# Reading a Nanobody Interface on a Metallo-Hydrolase, Swap by Swap

The target is a glyoxylase-like, metal-dependent hydrolase from Corynebacterium, a member of the beta-lactamase superfamily II. The binder is a nanobody. It covers a surface made of the target's first strand (Lys2 to Gly5), nearby strand residues Tyr16, Val151, Thr192 and Leu194, the helix residues Ile40 and Arg43, and a stretch running from the Asp189–Glu190 loop through Ala200–Thr202 to Glu204, Arg205, Ala208 and Thr209. That surface mixes greasy patches with both acidic and basic side chains.

Every structure and ranking here comes from a computer model, and none has been tested at the bench.

Target sequence: MKIEGFTAGPFQANTYVVINGDRALVIDPGMSAYGPTMEIVEREGVTLEAVVLTHGHIDHVRDAAEFELPTYIHPDDEVMFDFSSKPMQEFAQIFAPAIPMMGLDTFKKPGDLRHVNDGETLEVAGLSFTVIHAPGHSPGCVIFKSNSELVAFTGDVIFAGSVGRTDVPLCSPEAMQRSLAGPVWDLADELTLLSGHGPATTMERERATNPYLREAKQASAH

Starting nanobody sequence: QVQLVESGGGLVQAGGSLRLSCAASGSILSDYNVGWYRQAPGKQRELVAVIYIDGLILYADSVEGRSTISSDNAKNTVYLQLSSLKPEDTAVYYCNAWYVKGGRIIVLERYWGQGTQVTVSS

A model of the two together, with the target as the first chain:
């Protein structure tokens, strides 16, 4: 398994192209991610087979439909493709300076949208992932834990030294606290965490040093 | 092709001390995060101590105050000093070296030694 990552758009979200021999998938192709993704696919001579989404925020999903591929998301974030909805209009007001870069005129729900749920195994491009639901930053936040490599794609649940914000529409600070103190806390020490923003980290480092993860765990002890 | 060889295990009475060594070949250990893990029979492997590339040192709660991790770059070796040993410290101790490089091409390297047995008798 070979992983190429790049940042895209005004929020500097991480997009990952995961390569398995001559097959590939893309994780979180957000704003302006289509071009760089296809450059990697062409350079590596691979077939892109799927789009895999950690959550429904525009900086992670904006280009998903452009690939015209099977696209996987937790059902609780499907509503976030509807930018006319009240929560997404509120989101747009909060992030108004970035609106011109979102490309909303051509933003659409993928034609082949498929659901992933907690505890399921996702098999795409000959790769296998365990789906871990960790809501809070959004209702449908998931972690994709590789079943063959010591790596997990954590989206905006946990970052190096931080966690996803819970002050935007559809978020839940209470759900985030439970996710951090439960399924996130229980991730194996040896996992490399590839998040939706910022640098790579490891689970043993975050469990020992991440103040937000540690605060959530301490709160659950009472 | 990094190879890690642990040594320094053995049988020791409770209250005693051991120094475990992790010697590497095929690469320079100071380019890696280096950790000691242990696994008792029927239990999952657990972290004991880590020395990170950036100089951060972490200890598991179970050995804090009773262990010291250190490196000797000239010998390409990382040590784990265990003191005030308890029967609960009985396990196979593994050296683990890993490297994670972010950026465009993400590099994930992780290597394990074969382990060294530590047995603490009462």
């Amino acid at each position: 398994m070979k992983i190429e990552g790049f940042t895209a758009g005004p929020f500097q979200a991480n997009t990952y192209v995961v390569i398995n021999g001559d097959r590939a998938l893309v994780i979180d192709p957000g704003m302006s991610a289509y071009g760089p993704t296809m450059e990697i696919v062409e350079r590596e001579g691979v077939t892109l087979e799927a789009v895999v989404l950690t959550h429904g925020h525009i900086d992670h999903v904006r280009d998903a439909a452009e690939f015209e591929l099977p696209t996987y998301i937790h059902p609780d974030d499907e509503v976030m493709f509807d930018f006319s909805s009240k929560p997404m209009q509120e989101f747009a007001q909060i992030f108004a300076p970035a609106i011109p870069m979102m490309g909303l005129d051509t933003f659409k729900k993928p034609g082949d949208l498929r659901h992933v749920n907690d505890g399921e195994t996702l098999e795409v491009a000959g790769l296998s992932f365990t789906v871990i639901h960790a809501p809070g930053h959004s209702p449908g936040c998931v972690i994709f834990k590789s079943n063959s490599e010591l790596v997990a794609f954590t989206g905006d649940v946990i970052f190096a030294g931080s966690v996803g914000r819970t002050d935007v529409p559809l978020c839940s600070p209470e759900a985030m606290q439970r996710s951090l103190a439960g399924p996130v806390w229980d991730l194996a020490d040896e996992l490399t965490l590839l998040s939706g923003h910022g640098p790579a980290t490891t689970m043993e480092r975050e469990r020992a040093t991440n103040p937000y993860l540690r605060e959530a765990k301490q709160a659950s002890a009472h | 092709q990094v190879q890690l060889v642990e040594s320094g295990g053995g049988l020791v009475q409770a209250g005693g001390s051991l120094r475990l060594s992790c010697a590497a070949s095929g690469s320079i250990l100071s380019d890696y995060n280096v950790g000691w893990y242990r696994q008792a029979p029927g239990k999952q492997r657990e972290l004991v101590a880590v020395i990170y590339i950036d100089g951060l040192i972490l200890y598991a709660d179970s050995v804090e105050g009773r262990s010291t991790i250190s490196s000797d770059n000239a010998k390409n070796t990382v040590y784990l000093q265990l003191s005030s040993l308890k029967p609960e410290d009985t396990a196979v101790y593994y050296c683990n070296a890993w490297y994670v490089k972010g950026g465009r091409i993400i590099v994930l390297e992780r290597y394990w030694g074969q382990g060294t047995q530590v047995t603490v008798s009462s």

Residues are numbered sequentially along each chain, not by an antibody scheme. In the starting model, CDR2 of the binder reaches Glu204, Arg205, Ala208 and Thr209, while CDR3 lies along the first strand and the Thr192 region. Each mutant below is compared with the working design, the best one so far.

## Mutant 1

Q: Three swaps are made in the binder: Tyr52 to Asn in CDR2, and Val100 to Pro and Ile105 to Leu in CDR3. Tyr52 hydrogen-bonds to the target's Glu204 and packs against Arg205; Val100 touches Thr192; Ile105 touches Glu4. Is the mutant more likely to bind?

A: It is far less likely to bind, by the model, so the working design stays. No reliable placement emerges, which leaves no new contacts to read. Asn lacks Tyr's aromatic ring, so lost packing on Arg205 may contribute, but the three swaps cannot be separated.

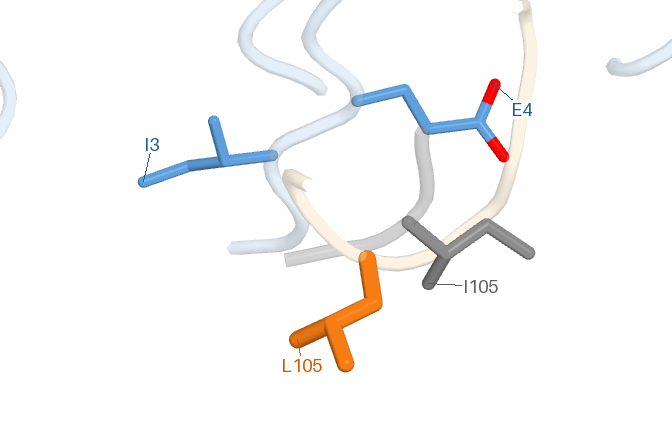
Close-up of Ile105 to Leu near target residues Ile3 and Glu4, with the old side chain gray, the new one orange and the target blue. Each close-up shows one of several predicted models, with close polar atoms joined by dashes; the text follows the consensus of the predictions, so the two can differ.

## Mutant 2

Q: All three swaps fall in CDR3: Gly102 to Asp, Val107 to Asp and Leu108 to Val. Gly102 and Val107 have no steady contact with the target, while Leu108 packs on Val151 and Thr192. What happens to the ranking?

A: The mutant ranks better and becomes the working design. Asp102 now rests on the target's Pro199 and Ala200 and hydrogen-bonds to the backbone of Ala200. Val108 keeps Thr192 but not Val151, and Asp107 still touches nothing steadily. The polar contact from Asp102 may help, though the credit belongs to the set.

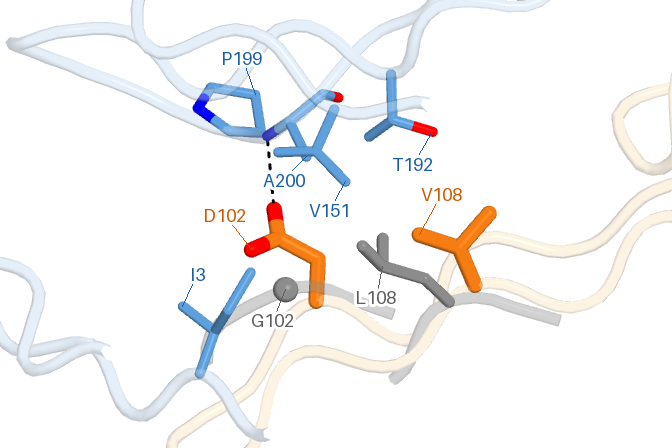
Close-up of Leu108 to Val and Gly102 to Asp near target residues Ile3, Val151, Thr192, Pro199 and Ala200.

## Mutant 3

Q: CDR2 takes Asp54 to Gly and Leu58 to Gly; CDR3 takes Asp102 to Thr and Ile105 to Leu. Asp54 forms a salt bridge with the target's Arg205, Leu58 packs on Ala208, Asp102 holds the Pro199–Ala200 contacts, and Ile105 packs on Lys2 and Glu4. Stronger or weaker?

A: The modelled interaction gets much weaker, and the working design is unchanged. The model gives no trustworthy position for the mutant. Gly at 54 removes the negative charge that pairs with Arg205, a likely part of the loss among four simultaneous swaps.

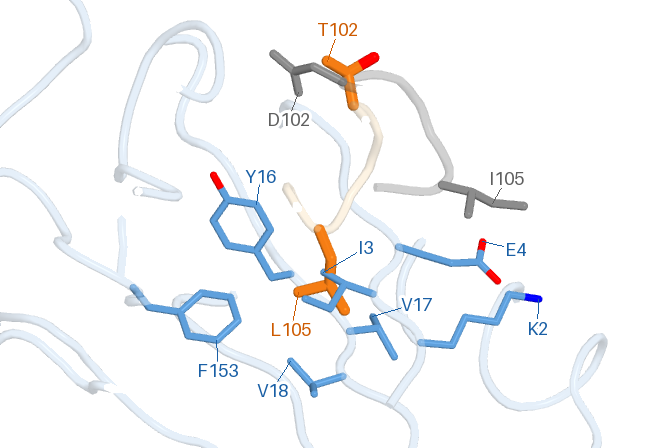
Close-up of Asp102 to Thr and Ile105 to Leu, the variant laid onto the earlier design's pose, near target residues Lys2, Ile3, Glu4, Tyr16, Val17, Val18 and Phe153.

## Mutant 4

Q: Leu29 to Ile in CDR1, Leu58 to Ile in CDR2 and Asp102 to Thr in CDR3 are combined. Leu29 makes no steady contact, Leu58 packs on the target's Ala208, and Asp102 packs on Pro199 and Ala200 and hydrogen-bonds to Ala200's backbone. Does the ranking move?

A: Hardly at all: the mutant ranks level with the working design, which is kept. Ile58 still packs on Ala208, and Ile29 still has no steady contact. Thr102 makes only a faint contact with Ala200, so the Asp102 contacts may matter little, unless another swap offsets their loss.

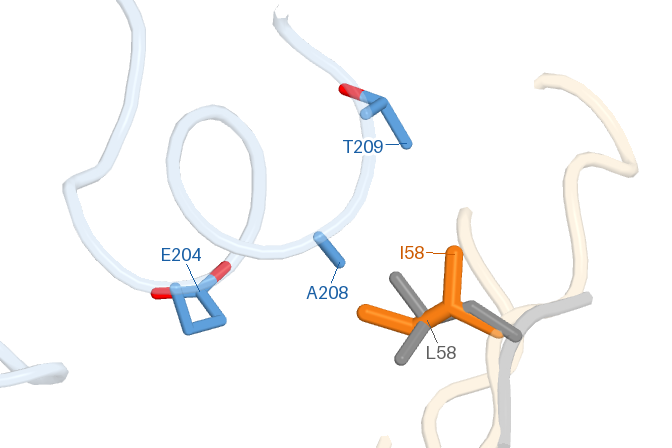
Close-up of Leu58 to Ile near target residues Glu204, Ala208 and Thr209.

## Mutant 5

Q: Leu58 to Ile in CDR2 is paired with Lys101 to Ser in CDR3. Leu58 packs on the target's Ala208; Lys101 touches nothing steadily. Better, worse or level?

A: Better, by the model, and this becomes the working design. Ile58 keeps the Ala208 contact and Ser101 still makes none. Elsewhere, Tyr52 gains a hydrogen bond to the backbone of Arg205 and Trp98 packs on Thr202, while Asp102 loses its contacts with Ala200. The direct contacts of the swapped residues do not explain the gain.

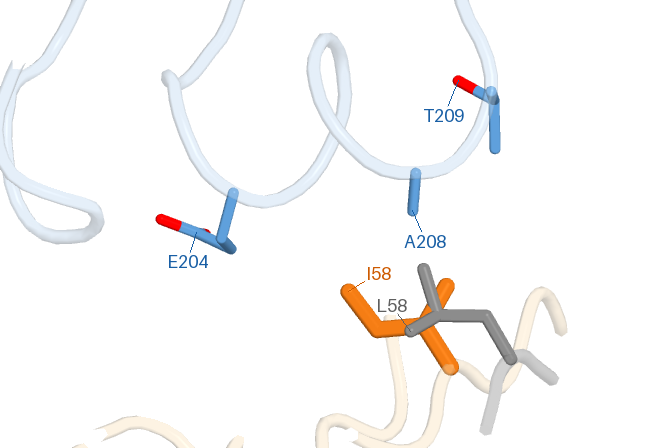
Close-up of Leu58 to Ile near target residues Glu204, Ala208 and Thr209.

## Mutant 6

Q: CDR3 receives Trp98 to Phe, Val108 to Asn and Glu109 to Leu. Trp98 packs on the target's Thr202 and Glu204, Val108 packs on Ile3, Val151 and Thr192, and Glu109 sits close to Glu149, a like charge. How does it fare?

A: It is less likely to bind, by the model, and the working design stays. Phe98 only grazes Thr202 and Glu204. Asn108 gains hydrogen bonds to Thr192 and the backbone of Leu150 but loses Ile3, and Leu109 makes no steady contact. Placing a polar side chain in a largely greasy spot is a plausible cost, not an isolated one.

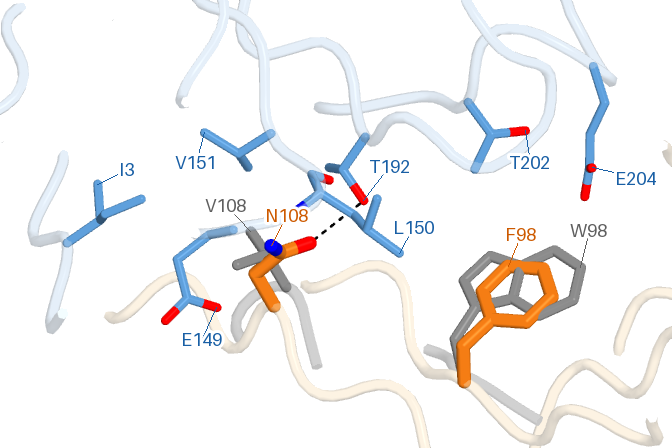
Close-up of Val108 to Asn and Trp98 to Phe near target residues Ile3, Glu149, Leu150, Val151, Thr192, Thr202 and Glu204.

## Mutant 7

Q: In CDR3, Ile105 to Thr joins Glu109 to Lys. Ile105 packs on the target's Glu4, and Glu109 lies near the like-charged Glu149. Which way does the prediction go?

A: Neither way: the mutant ranks about the same, and the working design is retained. Thr105 hydrogen-bonds to Glu4, and Lys109 has no steady contact. A polar contact may simply stand in for the packing at 105.

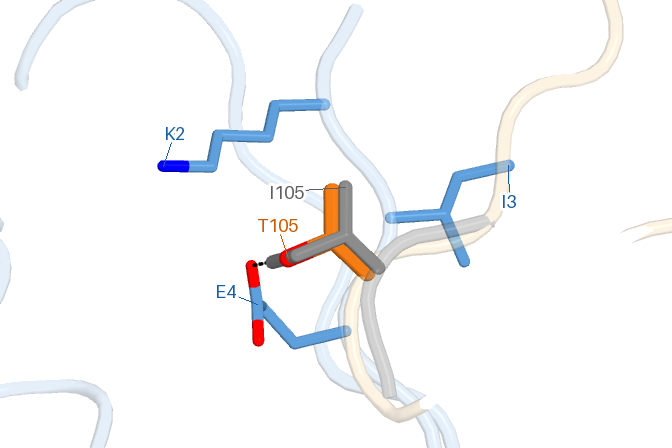
Close-up of Ile105 to Thr near target residues Lys2, Ile3 and Glu4.

## Mutant 8

Q: Trp98 to Phe and Val108 to Asn appear again in CDR3, now with Val100 to Ile. Trp98 packs on the target's Thr202 and Glu204, Val108 on Ile3, Val151 and Thr192, and Val100 on Ala200. Is binding more likely?

A: Far less likely, by the model; the working design holds its place. Ile100 touches both Ala200 and Thr202, but Phe98 again makes only slight contact, and Asn108 keeps just Thr192. Lost greasy packing at 108 is a reasonable suspect, as polar Asn suits Ile3 and Val151 poorly.

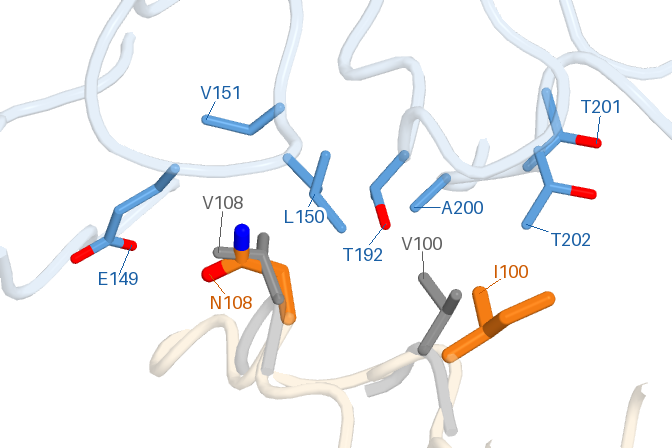
Close-up of Val108 to Asn and Val100 to Ile near target residues Glu149, Leu150, Val151, Thr192, Ala200, Thr201 and Thr202.

## Mutant 9

Q: Tyr52 to Asp in CDR2 is combined with Ile106 to Ser and Arg110 to Gln in CDR3. Tyr52 hydrogen-bonds to the target's Glu204 and Arg205's backbone and packs on Arg205. Ile106 packs on Ile3, Tyr16 and Leu194 and pairs with Ile3 backbone to backbone. Arg110 packs on Leu150 and Glu190, hydrogen-bonds to Glu190's backbone and forms a salt bridge with Glu204. What follows?

A: The mutant ranks far worse, and the working design remains. The binder is modelled in a different place: Asp52 has no steady contact, Ser106 only skims the target's Gln89, and Gln110 packs on the target's Pro100. Small, polar Ser cannot replace Ile's greasy packing, and neutral Gln cannot form Arg's salt bridge; either could contribute.

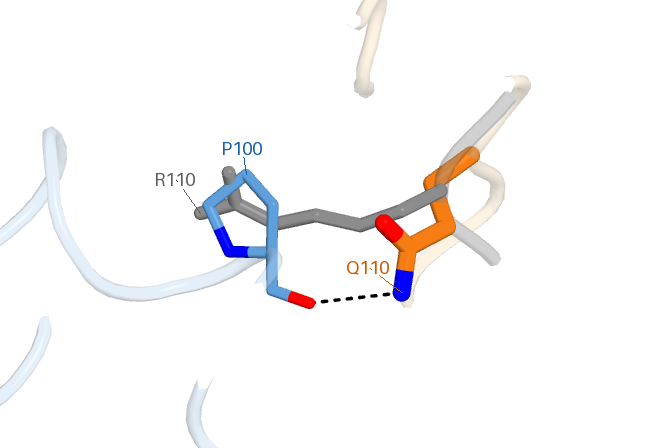
Close-up of Arg110 to Gln near target residue Pro100, with the old binder laid onto the new pose.

## Mutant 10

Q: CDR3 carries Val100 to Ile, Arg104 to Gly and Val108 to Ile. Val100 packs on the target's Ala200. Arg104 forms a salt bridge with Glu4, packs on Ile40, shares a backbone hydrogen bond with Gly5 and lies near like-charged Arg43. Val108 packs on Ile3, Val151 and Thr192. Up or down?

A: Down: the modelled interaction gets weaker, so the working design stands. Gly104 keeps only the backbone bond to Gly5, Ile100 shifts to Thr192, and Ile108 loses Ile3. Without a charged side chain at 104, the attraction to Glu4 is gone, a likely contributor.

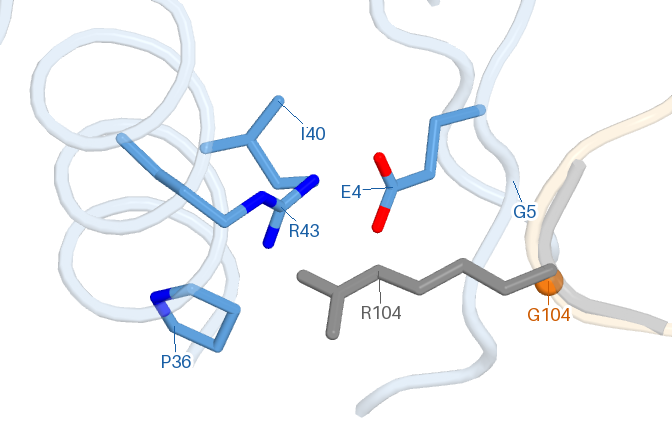
Close-up of Arg104 to Gly near target residues Glu4, Gly5, Pro36, Ile40 and Arg43.

## Mutant 11

Q: Leu56 to Phe in CDR2 accompanies Trp98 to Leu, Glu109 to Gln and Arg110 to Glu in CDR3. Leu56 packs on the target's Arg205, Trp98 on Thr202 and Glu204, and Glu109 sits near Glu149. Arg110 packs on Leu150 and Glu190 and bonds to Glu190's backbone and, as a salt bridge, to Glu204. What does the model say?

A: It predicts a far worse binder, and the working design is not replaced. The mutant's placement is too uncertain to interpret. Glu110 would bring negative charge towards Glu190 and Glu204, so repulsion is a likely factor.

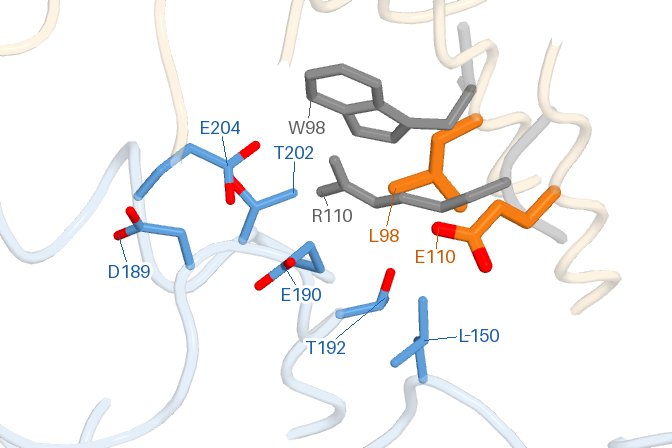
Close-up of Arg110 to Glu and Trp98 to Leu near target residues Leu150, Asp189, Glu190, Thr192, Thr202 and Glu204.

## Mutant 12

Q: Tyr52 to Ala and Asp54 to Asn in CDR2 meet Val108 to Lys in CDR3. Tyr52 bonds to the target's Glu204 and Arg205's backbone and packs on Arg205; Asp54 forms a salt bridge with Arg205; Val108 packs on Ile3, Val151 and Thr192. Does the interface tolerate this?

A: Not in the model: binding becomes far less likely, and the working design carries on. The new side chains cannot be placed with confidence. Neutral Asn gives up the charge pairing with Arg205, one probable loss among three swaps.

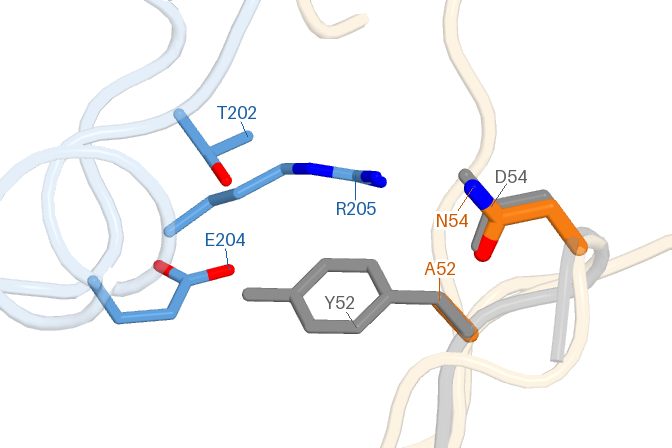
Close-up of Tyr52 to Ala and Asp54 to Asn, the variant laid onto the earlier design's pose, near target residues Thr202, Glu204 and Arg205.

## Mutant 13

Q: Ile58 to Asn in CDR2 is joined by Trp98 to Ser and Arg104 to Asp in CDR3. Ile58 packs on the target's Ala208 and Trp98 on Thr202 and Glu204. Arg104 has its salt bridge with Glu4, its packing on Ile40 and its backbone bond to Gly5, with Arg43 nearby. Where does it rank?

A: Far below the working design, which therefore stays. The model offers no dependable arrangement. Asp104 would replace attraction to Glu4 with repulsion, a likely but unisolated cause.

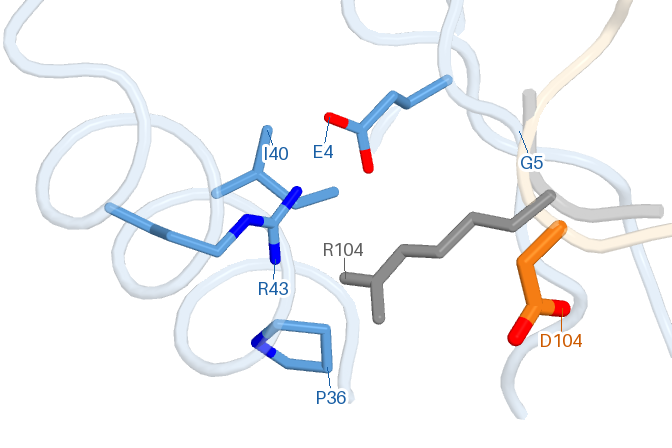
Close-up of Arg104 to Asp near target residues Glu4, Gly5, Pro36, Ile40 and Arg43.

## Mutant 14

Q: Asp31 to Asn in CDR1 is combined with Trp98 to Phe, Val100 to Leu and Glu109 to Lys in CDR3. Asp31 has no steady contact, Trp98 packs on the target's Thr202 and Glu204, Val100 packs on Ala200, and Glu109 sits near like-charged Glu149. Is this set an improvement?

A: Yes, by the model: it ranks better and becomes the working design. Leu100 now packs on Ala200, Thr201 and Thr202, and Phe98 keeps Thr202. Asn31 and Lys109 make no steady contact. Tyr52 gains a hydrogen bond to Thr202, and Tyr37 gains ones to Glu204 and Glu190's backbone. The larger greasy side chain at 100 may help, but four swaps share the credit.

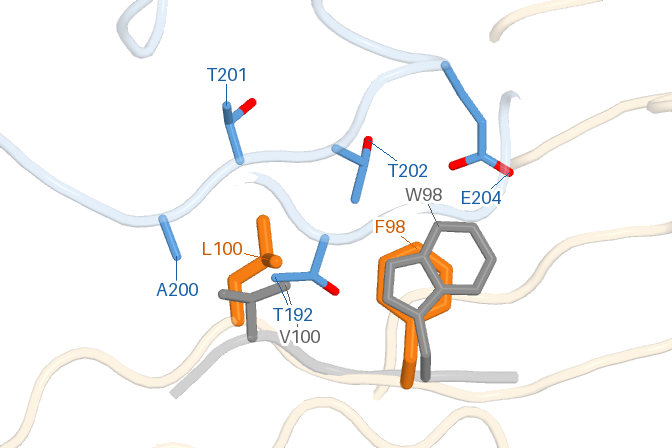
Close-up of Val100 to Leu and Trp98 to Phe near target residues Thr192, Ala200, Thr201, Thr202 and Glu204.

## Mutant 15

Q: CDR2 takes Tyr52 to Pro and Asp54 to Glu; CDR3 takes Arg104 to Lys and Ile105 to Tyr. Tyr52 hydrogen-bonds to the target's Thr202 and Glu204 and packs on Arg205, and Asp54 pairs with Arg205. Arg104 packs on Ile40 and shares a backbone bond with Gly5, near Arg43; Ile105 packs on Glu4. What is the result?

A: The mutant ranks far worse, and the working design is kept. Pro52 and Glu54 have no steady contact. Lys104 packs on Glu4 and keeps the Gly5 bond, while Tyr105 packs on Lys2. Pro has neither Tyr's hydroxyl nor its aromatic ring, which probably costs contacts at 52.

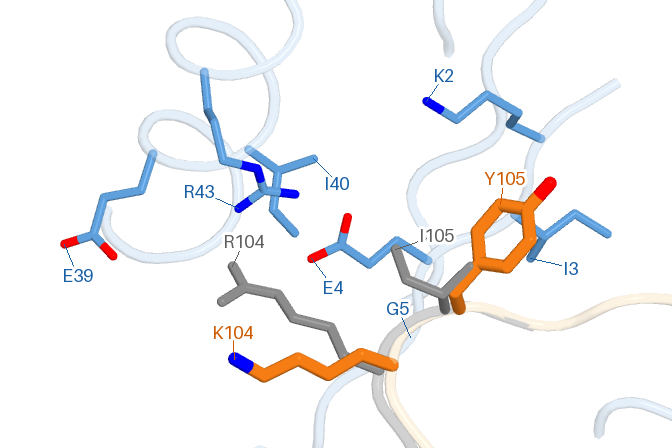
Close-up of Arg104 to Lys and Ile105 to Tyr near target residues Lys2, Ile3, Glu4, Gly5, Glu39, Ile40 and Arg43.

## The design that stands at the end

The overall best is mutant 14, predicted to be a far better binder than the starting nanobody.

Final nanobody sequence: QVQLVESGGGLVQAGGSLRLSCAASGSILSNYNVGWYRQAPGKQRELVAVIYIDGLIIYADSVEGRSTISSDNAKNTVYLQLSSLKPEDTAVYYCNAFYLSDGRIIDVKRYWGQGTQVTVSS

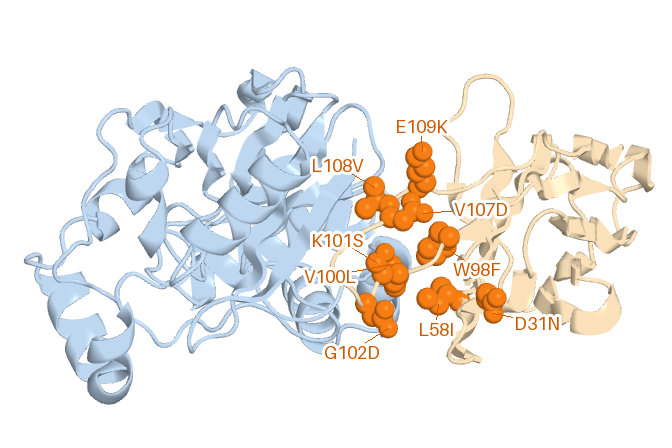
The whole final complex, target pale blue and binder pale orange, with the side chains that differ from the start as orange spheres.

## What this target wants from a binder

The predictions favor a CDR2 that keeps Tyr52 and Asp54. Tyr52 reaches the target's Thr202, Glu204 and Arg205, while Asp54 pairs with Arg205. Every replacement tried at either position came in a far worse mutant, even Glu for Asp, though always alongside other swaps. At 58, a greasy Leu or Ile suits Ala208; Gly and Asn appeared only in far worse sets.

In CDR3, the predictions favor Arg at 104 and 110, near the target's acidic Glu4 and Glu190/Glu204 respectively. Acidic replacements look especially risky there. Ile106 fills a greasy site formed by Ile3, Tyr16 and Leu194, and its one polar replacement fared badly in company. Position 108 favors compact, greasy Val; Asn and Lys appeared only in weaker mutants, as did the larger Ile.

Other positions call for more caution. Leu at 100 is part of the best set, whereas Pro and Ile appeared only in losing ones. Phe at 98 occurs in both winning and losing company, so its own effect is unresolved. Position 105 seems to accept Thr, and 109 accepts Lys, without a clear change in ranking. Asp102's early contacts with Ala200 later vanished without a penalty, a reminder that a new contact is not proof of a better binder.